# Designing a minibinder against SpoVG

The target is the putative septation protein SpoVG from Thermoanaerobacter sp.

Target sequence: MEITDVRVRKLNEEGKMKAVVSVTFDNEFVVHDIKVIEGQNGLFIAMPSRKTPEGEFKDIAHPINSDTRNKLQSAILKEYEKAKEQEAAHKE

Starting binder sequence: SKEEAIEAIERRYQERMDRLIDEFEARLNAAGGDPEAREKVMREFNRGMNRIEDEHEAELEAALAQ

Computed backbone of the complex, before any changes:
Amino acid sequence: MEITDVRVRKLNEEGKMKAVVSVTFDNEFVVHDIKVIEGQNGLFIAMPSRKTPEGEFKDIAHPINSDTRNKLQSAILKEYEKAKEQEAAHKE
Amino acid sequence: SKEEAIEAIERRYQERMDRLIDEFEARLNAAGGDPEAREKVMREFNRGMNRIEDEHEAELEAALAQ
């Protein structure tokens, strides 16, 4: 499974939720609503969930091993930093 | 006013988000290098984050409908 595209859909400059992204796998499958979060010790990602009729939240898409999680996070954070740099350069 | 209600909703959203992220970082640190414990913490964070987002959207929708 190969990450073939990362799109920054929304870029927030205020608050700790910094971006909303979409990731395409193998040019065939996309996951939306992955979030980039700024913590005190760096950036990380949050995967999408959905609300059940009972009011619980359950994951709808997530990595199932650490290698895949690291690969996904690295690709997303790389594209986020690139988008942030482009936004800063545009304002200069 | 409607503007004041929306500002309060946004402030509560940011406060809840900050608290969740602080708790997540503390729990992730406590899990150390244990892969299973780290995955549990990350998945719980995912669900908590999305609950806050869902409730925030509902509050905004209600405020804008007035």
């Amino acid at each position: 499974m190969e990450i073939t595209d990362v799109r920054v859909r929304k870029l927030n400059e205020e608050g700790k939720m910094k971006a909303v992204v979409s990731v395409t796998f193998d040019n065939e499958f996309v996951v939306h609503d992955i979030k980039v979060i700024e913590g005190q010790n760096g950036l990380f990602i949050a995967m999408p969930s959905r609300k059940t009729p009972e009011g619980e939240f359950k994951d709808i898409a997530h990595p199932i091993n650490s290698d895949t999680r690291n690969k996904l996070q690295s690709a997303i954070l790389k594209e986020y930093e690139k988008a942030k740099e482009q936004e800063a350069a545009h304002k200069e | 006013s409607k503007e004041e209600a929306i500002e309060a909703i946004e402030r509560r959203y940011q406060e809840r988000m900050d608290r969740l992220i602080d708790e997540f970082e503390a729990r992730l640190n406590a899990a150390g290098g244990d892969p299973e414990a780290r995955e549990k913490v990350m998945r719980e964070f995912n669900r908590g984050m999305n609950r806050i987002e869902d409730e925030h959207e509902a509050e905004l929708e209600a405020a804008l409908a007035q």

Every structure and binding outcome here is a computed prediction, with no laboratory measurement behind it.

1. What happens when the binder changes from M to V at position 17, in its first helix, and D to Y at position 54, in its second? The starting design has no reliable placement on the target, so the old contacts are unknown. The pair is predicted to improve binding, and this variant becomes the reference, the design that later replacements build on. Y54 lies against target K51 and F57, while V17 only grazes target K16. An aromatic ring plausibly suits that lysine and phenylalanine better than a short acid does, though neither replacement is tested alone.

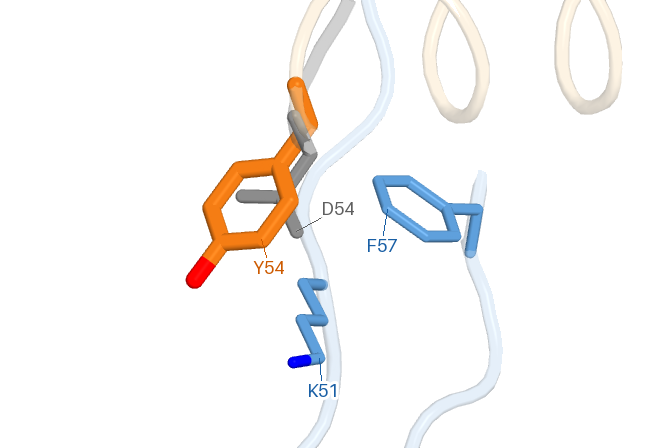
D to Y at position 54 beside target K51 and F57, with the old side chain gray, the new one orange and target residues blue. Throughout, dashed lines are the polar contacts of just the one model drawn; a bond that most other predictions lack is treated as absent in the text.

2. How does the binder respond to E to G at position 25 and M to A at position 49? E25 rests on target G39 and Q40 and hydrogen bonds to the backbone of Q40 and N41, while M49 covers target M17, I37 and A46. Predicted binding is reduced, so the reference stays. G25 makes no lasting contact, and A49 hardly reaches I37 and A46. Shrinking both side chains probably gives up useful hydrogen bonds and hydrophobic packing.

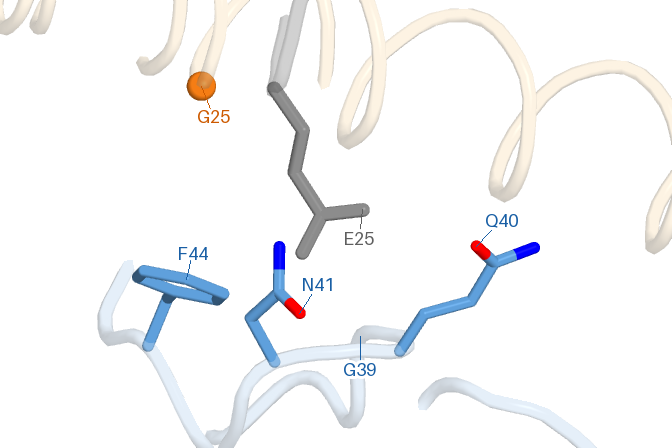
E to G at position 25, near target G39, Q40, N41 and F44.

3. What about V to Q at position 17 with F to I at position 24? V17 brushes target K16, and F24 sits against target F44. The variant is inferior by the score and is set aside. It cannot be placed reliably on the target, so there are no new contacts to read. Losing the pairing of two aromatic rings is one possible cause, but the glutamine may also contribute.

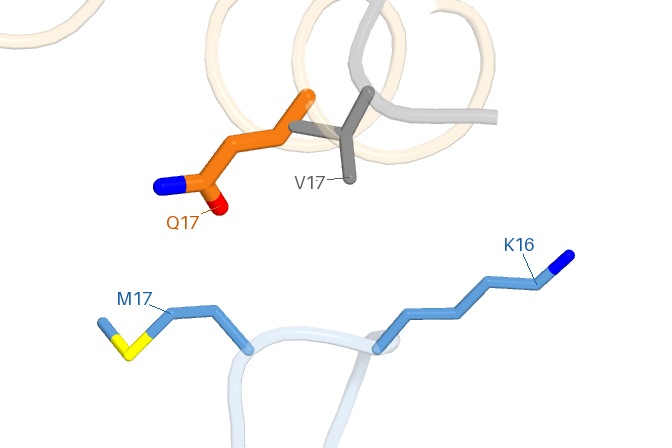
V to Q at position 17, with target K16 and M17.

4. What does R to L at position 51 do alone? The arginine hydrogen bonds to the backbone of target G55 and leans on target F57. This replacement is predicted to be severely damaging and is not kept. No dependable binding arrangement remains. Leucine offers a greasy surface, but its side chain cannot donate a hydrogen bond, which suggests that arginine's reach and polar tip matter here.

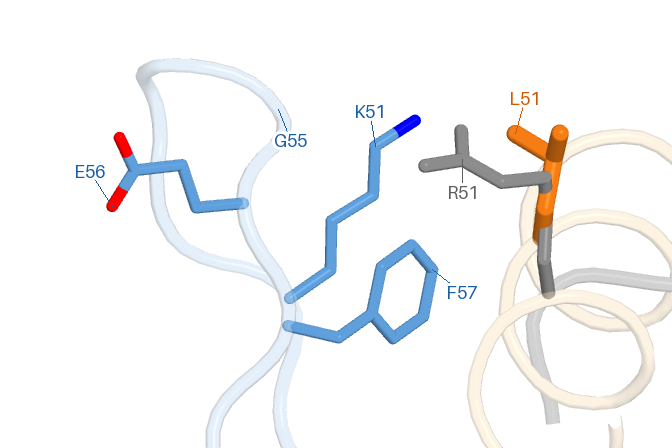
R to L at position 51, beside target K51, G55, E56 and F57.

5. What follows from R to N at position 47, M to E at position 49 and E to V at position 53? R47 touches target F57 and forms a salt bridge with target D59. M49 meets the target's M17, I37 and A46, and E53 its M17 and K35. Predicted binding is greatly reduced, and the reference stands. The model no longer settles on a pose. Removing a salt bridge while putting an acid against a hydrophobic patch could explain this, although the three effects cannot be separated.

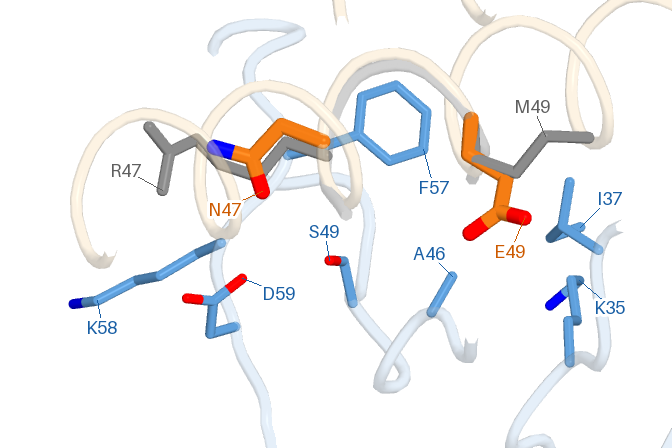
M to E at position 49 and R to N at position 47, overlaid on the reference pose near target I37, A46, F57 and D59.

6. How do V to A at position 17, D to F at position 18 and F to Y at position 24 fare together? V17 skims target K16, D18 packs and forms a salt bridge with that lysine, and F24 contacts target F44. The combination is predicted to impair binding and is dropped. Its placement is uncertain, which leaves the cause open. A bulky ring beside K16 or an added hydroxyl beside F44 might fit poorly.

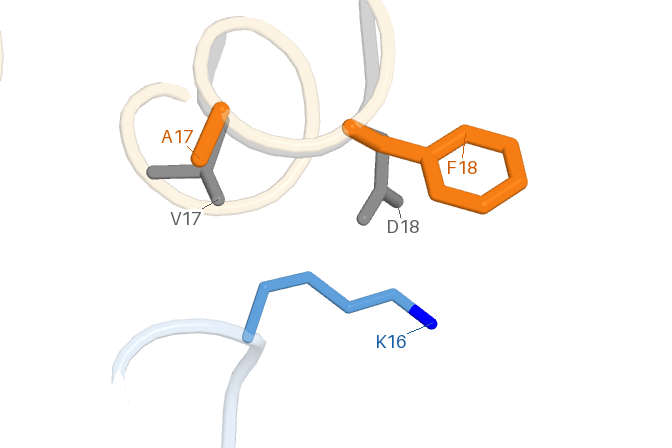
D to F at position 18 and V to A at position 17, next to target K16.

7. What is the effect of I to Y at position 21? The isoleucine nestles against target K16 and I37. By the score, tyrosine is inferior, so the reference is retained. The variant has no trustworthy pose. Since this is the only replacement, a reasonable inference is that the long aromatic side chain is too large for the space between the first helix and the target.

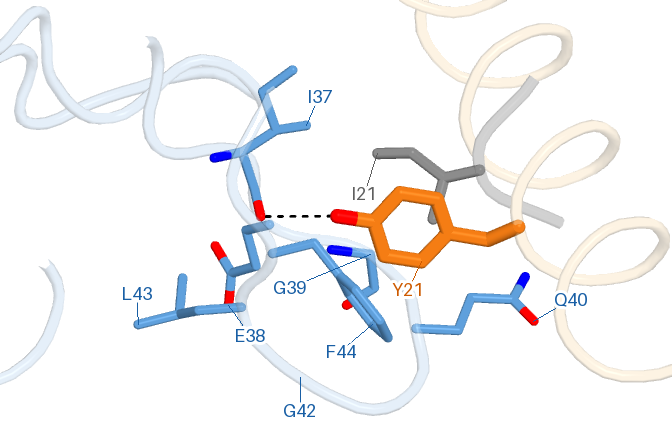
I to Y at position 21, among target residues including I37, E38, G39 and F44.

8. What comes of I to N at position 21, N to R at position 46 and N to Y at position 50? I21 touches target K16 and I37, and N46 sits on target A46 and M47. Both binder asparagines hydrogen bond to the M47 backbone, and N50 also bonds to target K35 and S49 while lying against P48 and S49. The set is predicted to be highly damaging and is discarded. No clear pose emerges. Large side chains may crowd out these close hydrogen bonds, and position 21 also loses its hydrophobic character.

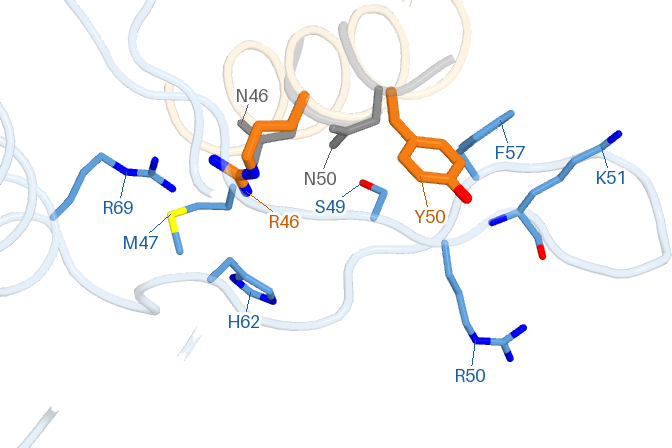
N to Y at position 50 and N to R at position 46, overlaid on the reference pose near target M47, S49, F57 and R69.

9. Where do D to Y at position 18 and E to R at position 25 lead? D18 pairs with the charge of target K16, and E25 holds the target loop from G39 to N41 through packing and backbone hydrogen bonds. Predicted binding is sharply reduced, and neither replacement is carried forward. The binder's position becomes unreliable. Arginine may be unable to reproduce glutamate's hydrogen bonds to the loop, though the tyrosine could share the blame.

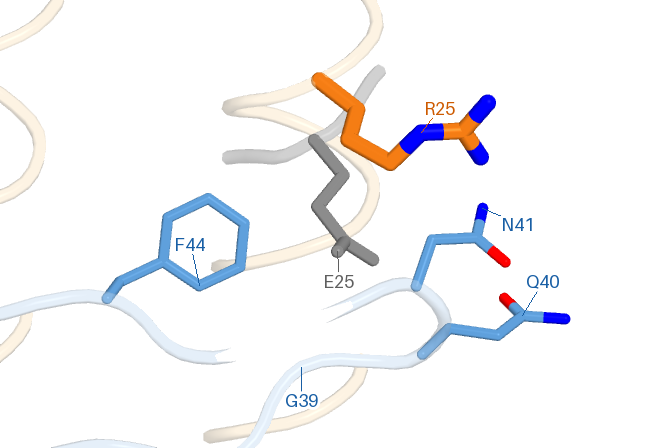
E to R at position 25, facing target G39, Q40, N41 and F44.

10. How does I to V at position 21 compare with the reference? Isoleucine contacts target K16 and I37, and valine is one carbon smaller. The replacement is predicted to be advantageous, making this variant the new reference. V21 keeps the K16 contact but leaves I37. Nearby, binder D22 gains a salt bridge with K16, and binder E25 gains a hydrogen bond to target N41. A smaller hydrophobic side chain may let its neighbours settle more favourably against the target.

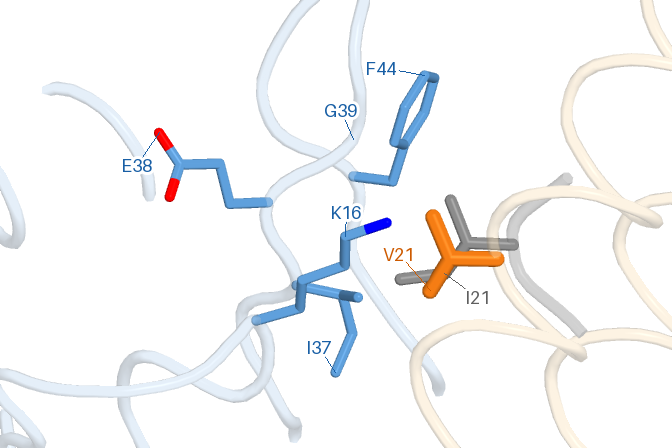
I to V at position 21, with target K16, I37, E38, G39 and F44.

11. What does E to I at position 39 bring? The glutamate, on the second helix, forms a salt bridge with target R69. Isoleucine is predicted to impair binding, and the reference remains. I39 touches target I64 and N65, but the bridge is gone. On the first helix, V21 and D22 lose contacts with target K16 as V17 gains one, and E25 leaves target G39. The new packing apparently fails to repay these losses.

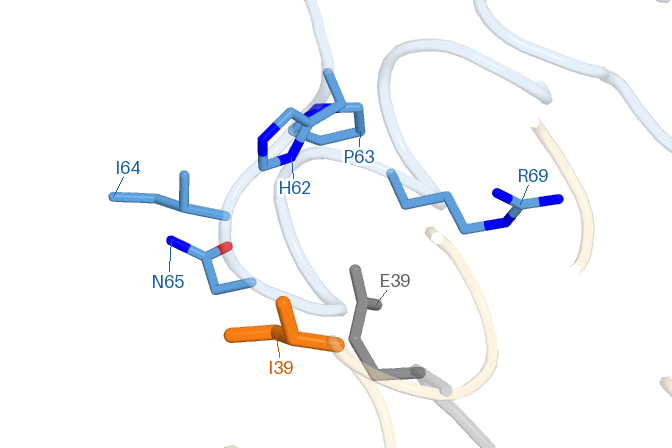
E to I at position 39, near target H62, P63, I64, N65 and R69.

12. And what of E to L at position 39 with M to H at position 42? Both old residues engage target R69, E39 by a salt bridge and M42 by packing. Predicted binding is greatly improved, and the variant takes over as the reference. L39 lies against target N65 and R69, H42 keeps contact with R69, and binder F45 now reaches target F44, although binder E25 and M49 shed some contacts. Leucine may fit here better than isoleucine, which branches nearer the backbone, but histidine's share of the gain is unknown.

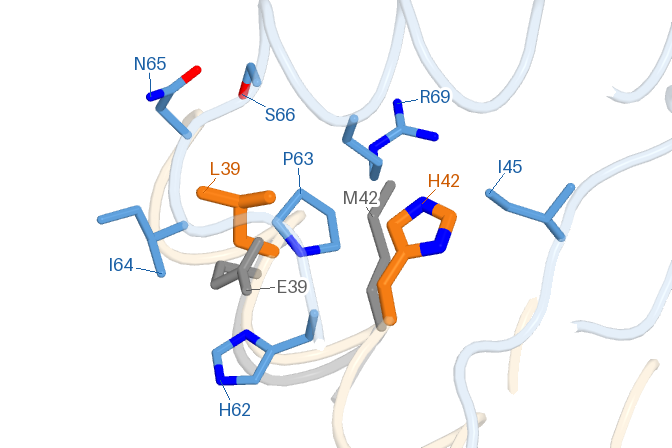
E to L at position 39 and M to H at position 42, beside target residues including H62, N65 and R69.

13. What results from V to D at position 21, E to N at position 25 and N to V at position 50? V21 touches target K16, E25 bonds to the target backbone at Q40 and N41, and N50 bonds to target K35, M47 and S49. This variant is far inferior by the score and is abandoned. It has no convincing pose. Valine cannot make asparagine's side-chain hydrogen bonds, a likely cost alongside the new charge at position 21 and the shorter reach at position 25.

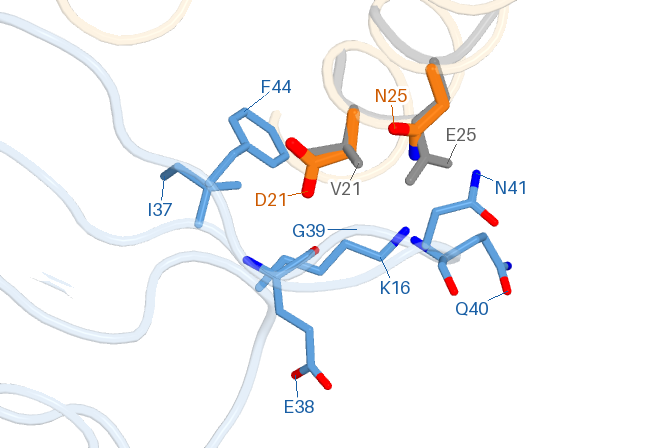
V to D at position 21 and E to N at position 25, overlaid on the reference pose near target K16, I37, Q40 and N41.

14. Do N to S at position 46 and E to D at position 53 shift the prediction? N46 rests on target A46 and M47 and bonds to the M47 backbone, while E53 touches target K35. Predicted binding is essentially unchanged, so the reference stays. S46 preserves the asparagine's contacts, and D53 adds a salt bridge to K35. Contacts elsewhere are both gained and lost, and may roughly cancel.

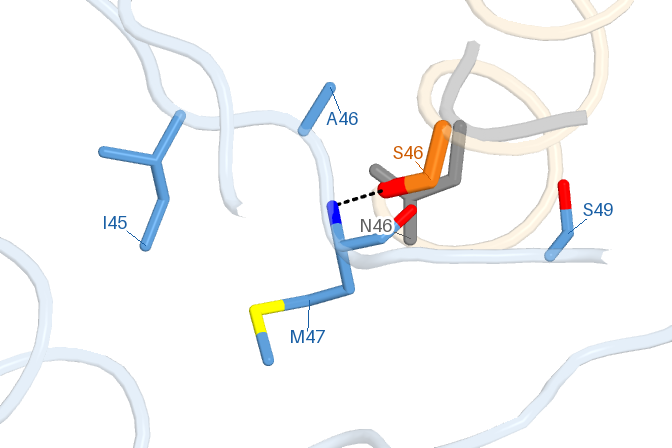
N to S at position 46, alongside target I45, A46, M47 and S49.

15. What if N to S at position 46 comes with K to R at position 2 and D to A at position 18? N46 contacts target A46 and M47, K2 has no persistent target partner, and D18 forms a salt bridge with target K16. The variant is superior by the score, and all three replacements enter the reference. S46 keeps the backbone hydrogen bond to M47, R2 remains unengaged, and A18 touches K16 without the bridge. These contacts do not explain the gain. Alanine's preference for helices might help, but its effect is not isolated.

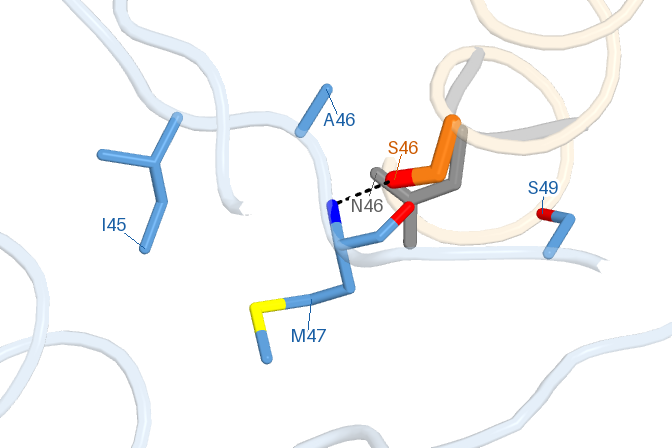
N to S at position 46 in this variant, with target I45, A46, M47 and S49.

16. What happens with Y to F at position 13, which removes a hydroxyl from the first helix? The tyrosine makes only glancing contact with target M17. The replacement is predicted to be damaging, and Y13 is kept. F13 has no stable target contact. Binder F45 loses target F44 and binder M49 loses M17, despite new hydrogen bonds from binder Q14 and E25. The hydroxyl may therefore help indirectly, by positioning the hydrophobic residues.

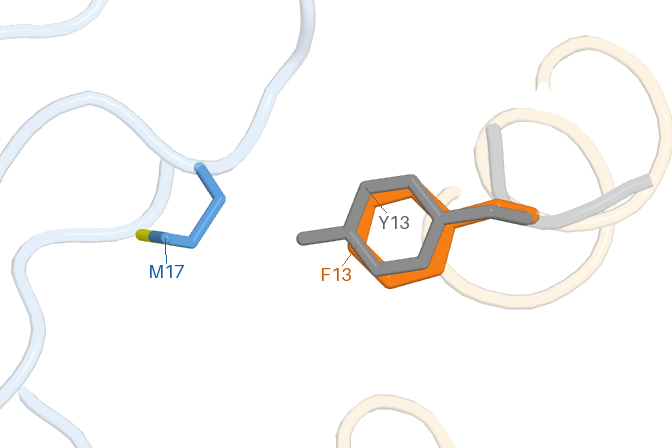
Y to F at position 13, next to target M17.

17. How do H to D at position 42 and S to D at position 46 perform? H42 leans on target R69, and S46 contacts target A46 and M47. Predicted binding is reduced, leaving the reference in place. Both aspartates keep those contacts and form salt bridges with R69, but binder L39, F45 and M49 lose their packing with target R69, F44 and M17, respectively. That lost packing, plus the cost of stripping water from two acids, probably outweighs the charge pairing.

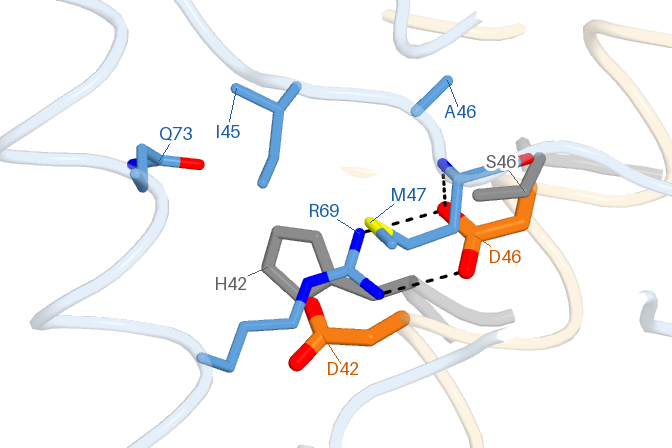
S to D at position 46 and H to D at position 42, near target A46, M47, R69 and Q73.

18. What is the result of E to Q at position 25 with S to N at position 46? E25 touches target G39 and Q40 and bonds to the backbone of Q40 and N41, while S46 sits on target A46 and M47. The pair is predicted to impair binding and is not adopted. N46 makes the same contacts as serine. Q25 touches Q40 and bonds to N41 but loses the backbone hydrogen bonds, and binder R43 loses its salt bridge with target D59. The altered hold on the loop is a plausible cause, though position 46 may contribute.

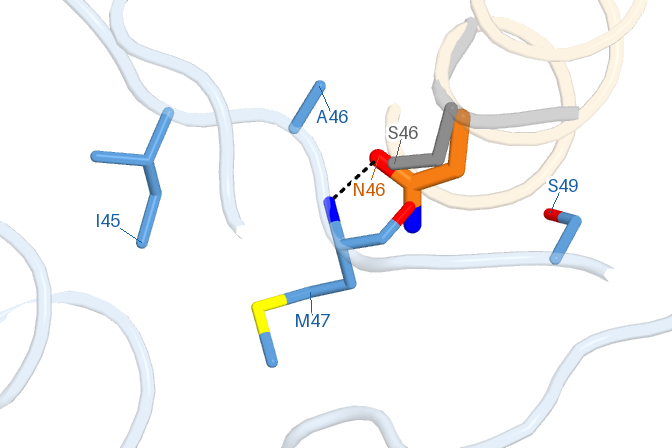
S to N at position 46, beside target I45, A46, M47 and S49.

The best design overall is variant 15, which is far superior to the start by the score and has a confidently predicted interface. It carries R2, V17, A18, V21, L39, H42, S46 and Y54 in place of the starting residues.

Final binder sequence: SREEAIEAIERRYQERVARLVDEFEARLNAAGGDPEARLKVHREFSRGMNRIEYEHEAELEAALAQ

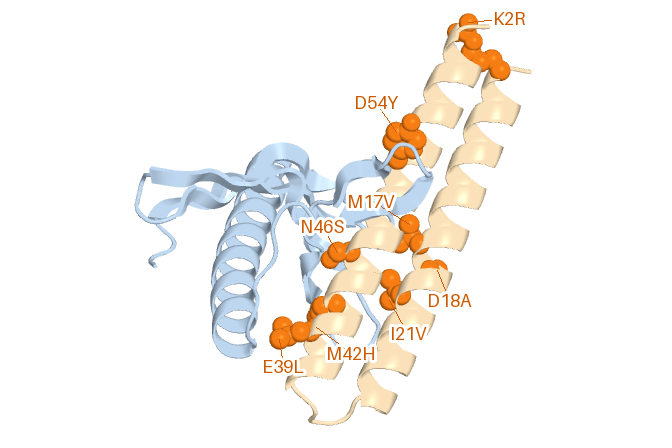
The whole final complex, with the target pale blue, the binder pale orange and side chains that differ from the start as orange spheres.

What, then, does SpoVG want from a binder? The predictions favor a hydrophobic centre, with binder F24, F45 and M49 covering the target patch of M17, I37, F44 and A46. On the first helix, they favor a compact valine at position 21, a tyrosine at 13, and a glutamate at 25 that reaches the backbone of target Q40 and N41.

The second helix carries most of the modelled interface. Small polar residues, S46 and N50, hydrogen bond to the backbone of target M47. Binder R47, R51 and Y54 gather around target F57, with R51 also bonding to the backbone of target G55, while binder R43 and R47 pair with target D59. Beside target R69, L39 and H42 are favored as a pair.

The predictions disfavor a bulky ring at binder position 21, isoleucine at 39 and leucine at 51. On the less direct evidence of combined replacements, they also disfavor a tiny or charged residue at 49, large residues at 46 and 50, and giving up the glutamate at 25. Extra salt bridges are no guarantee of better predicted binding, particularly when they come at the expense of hydrophobic packing.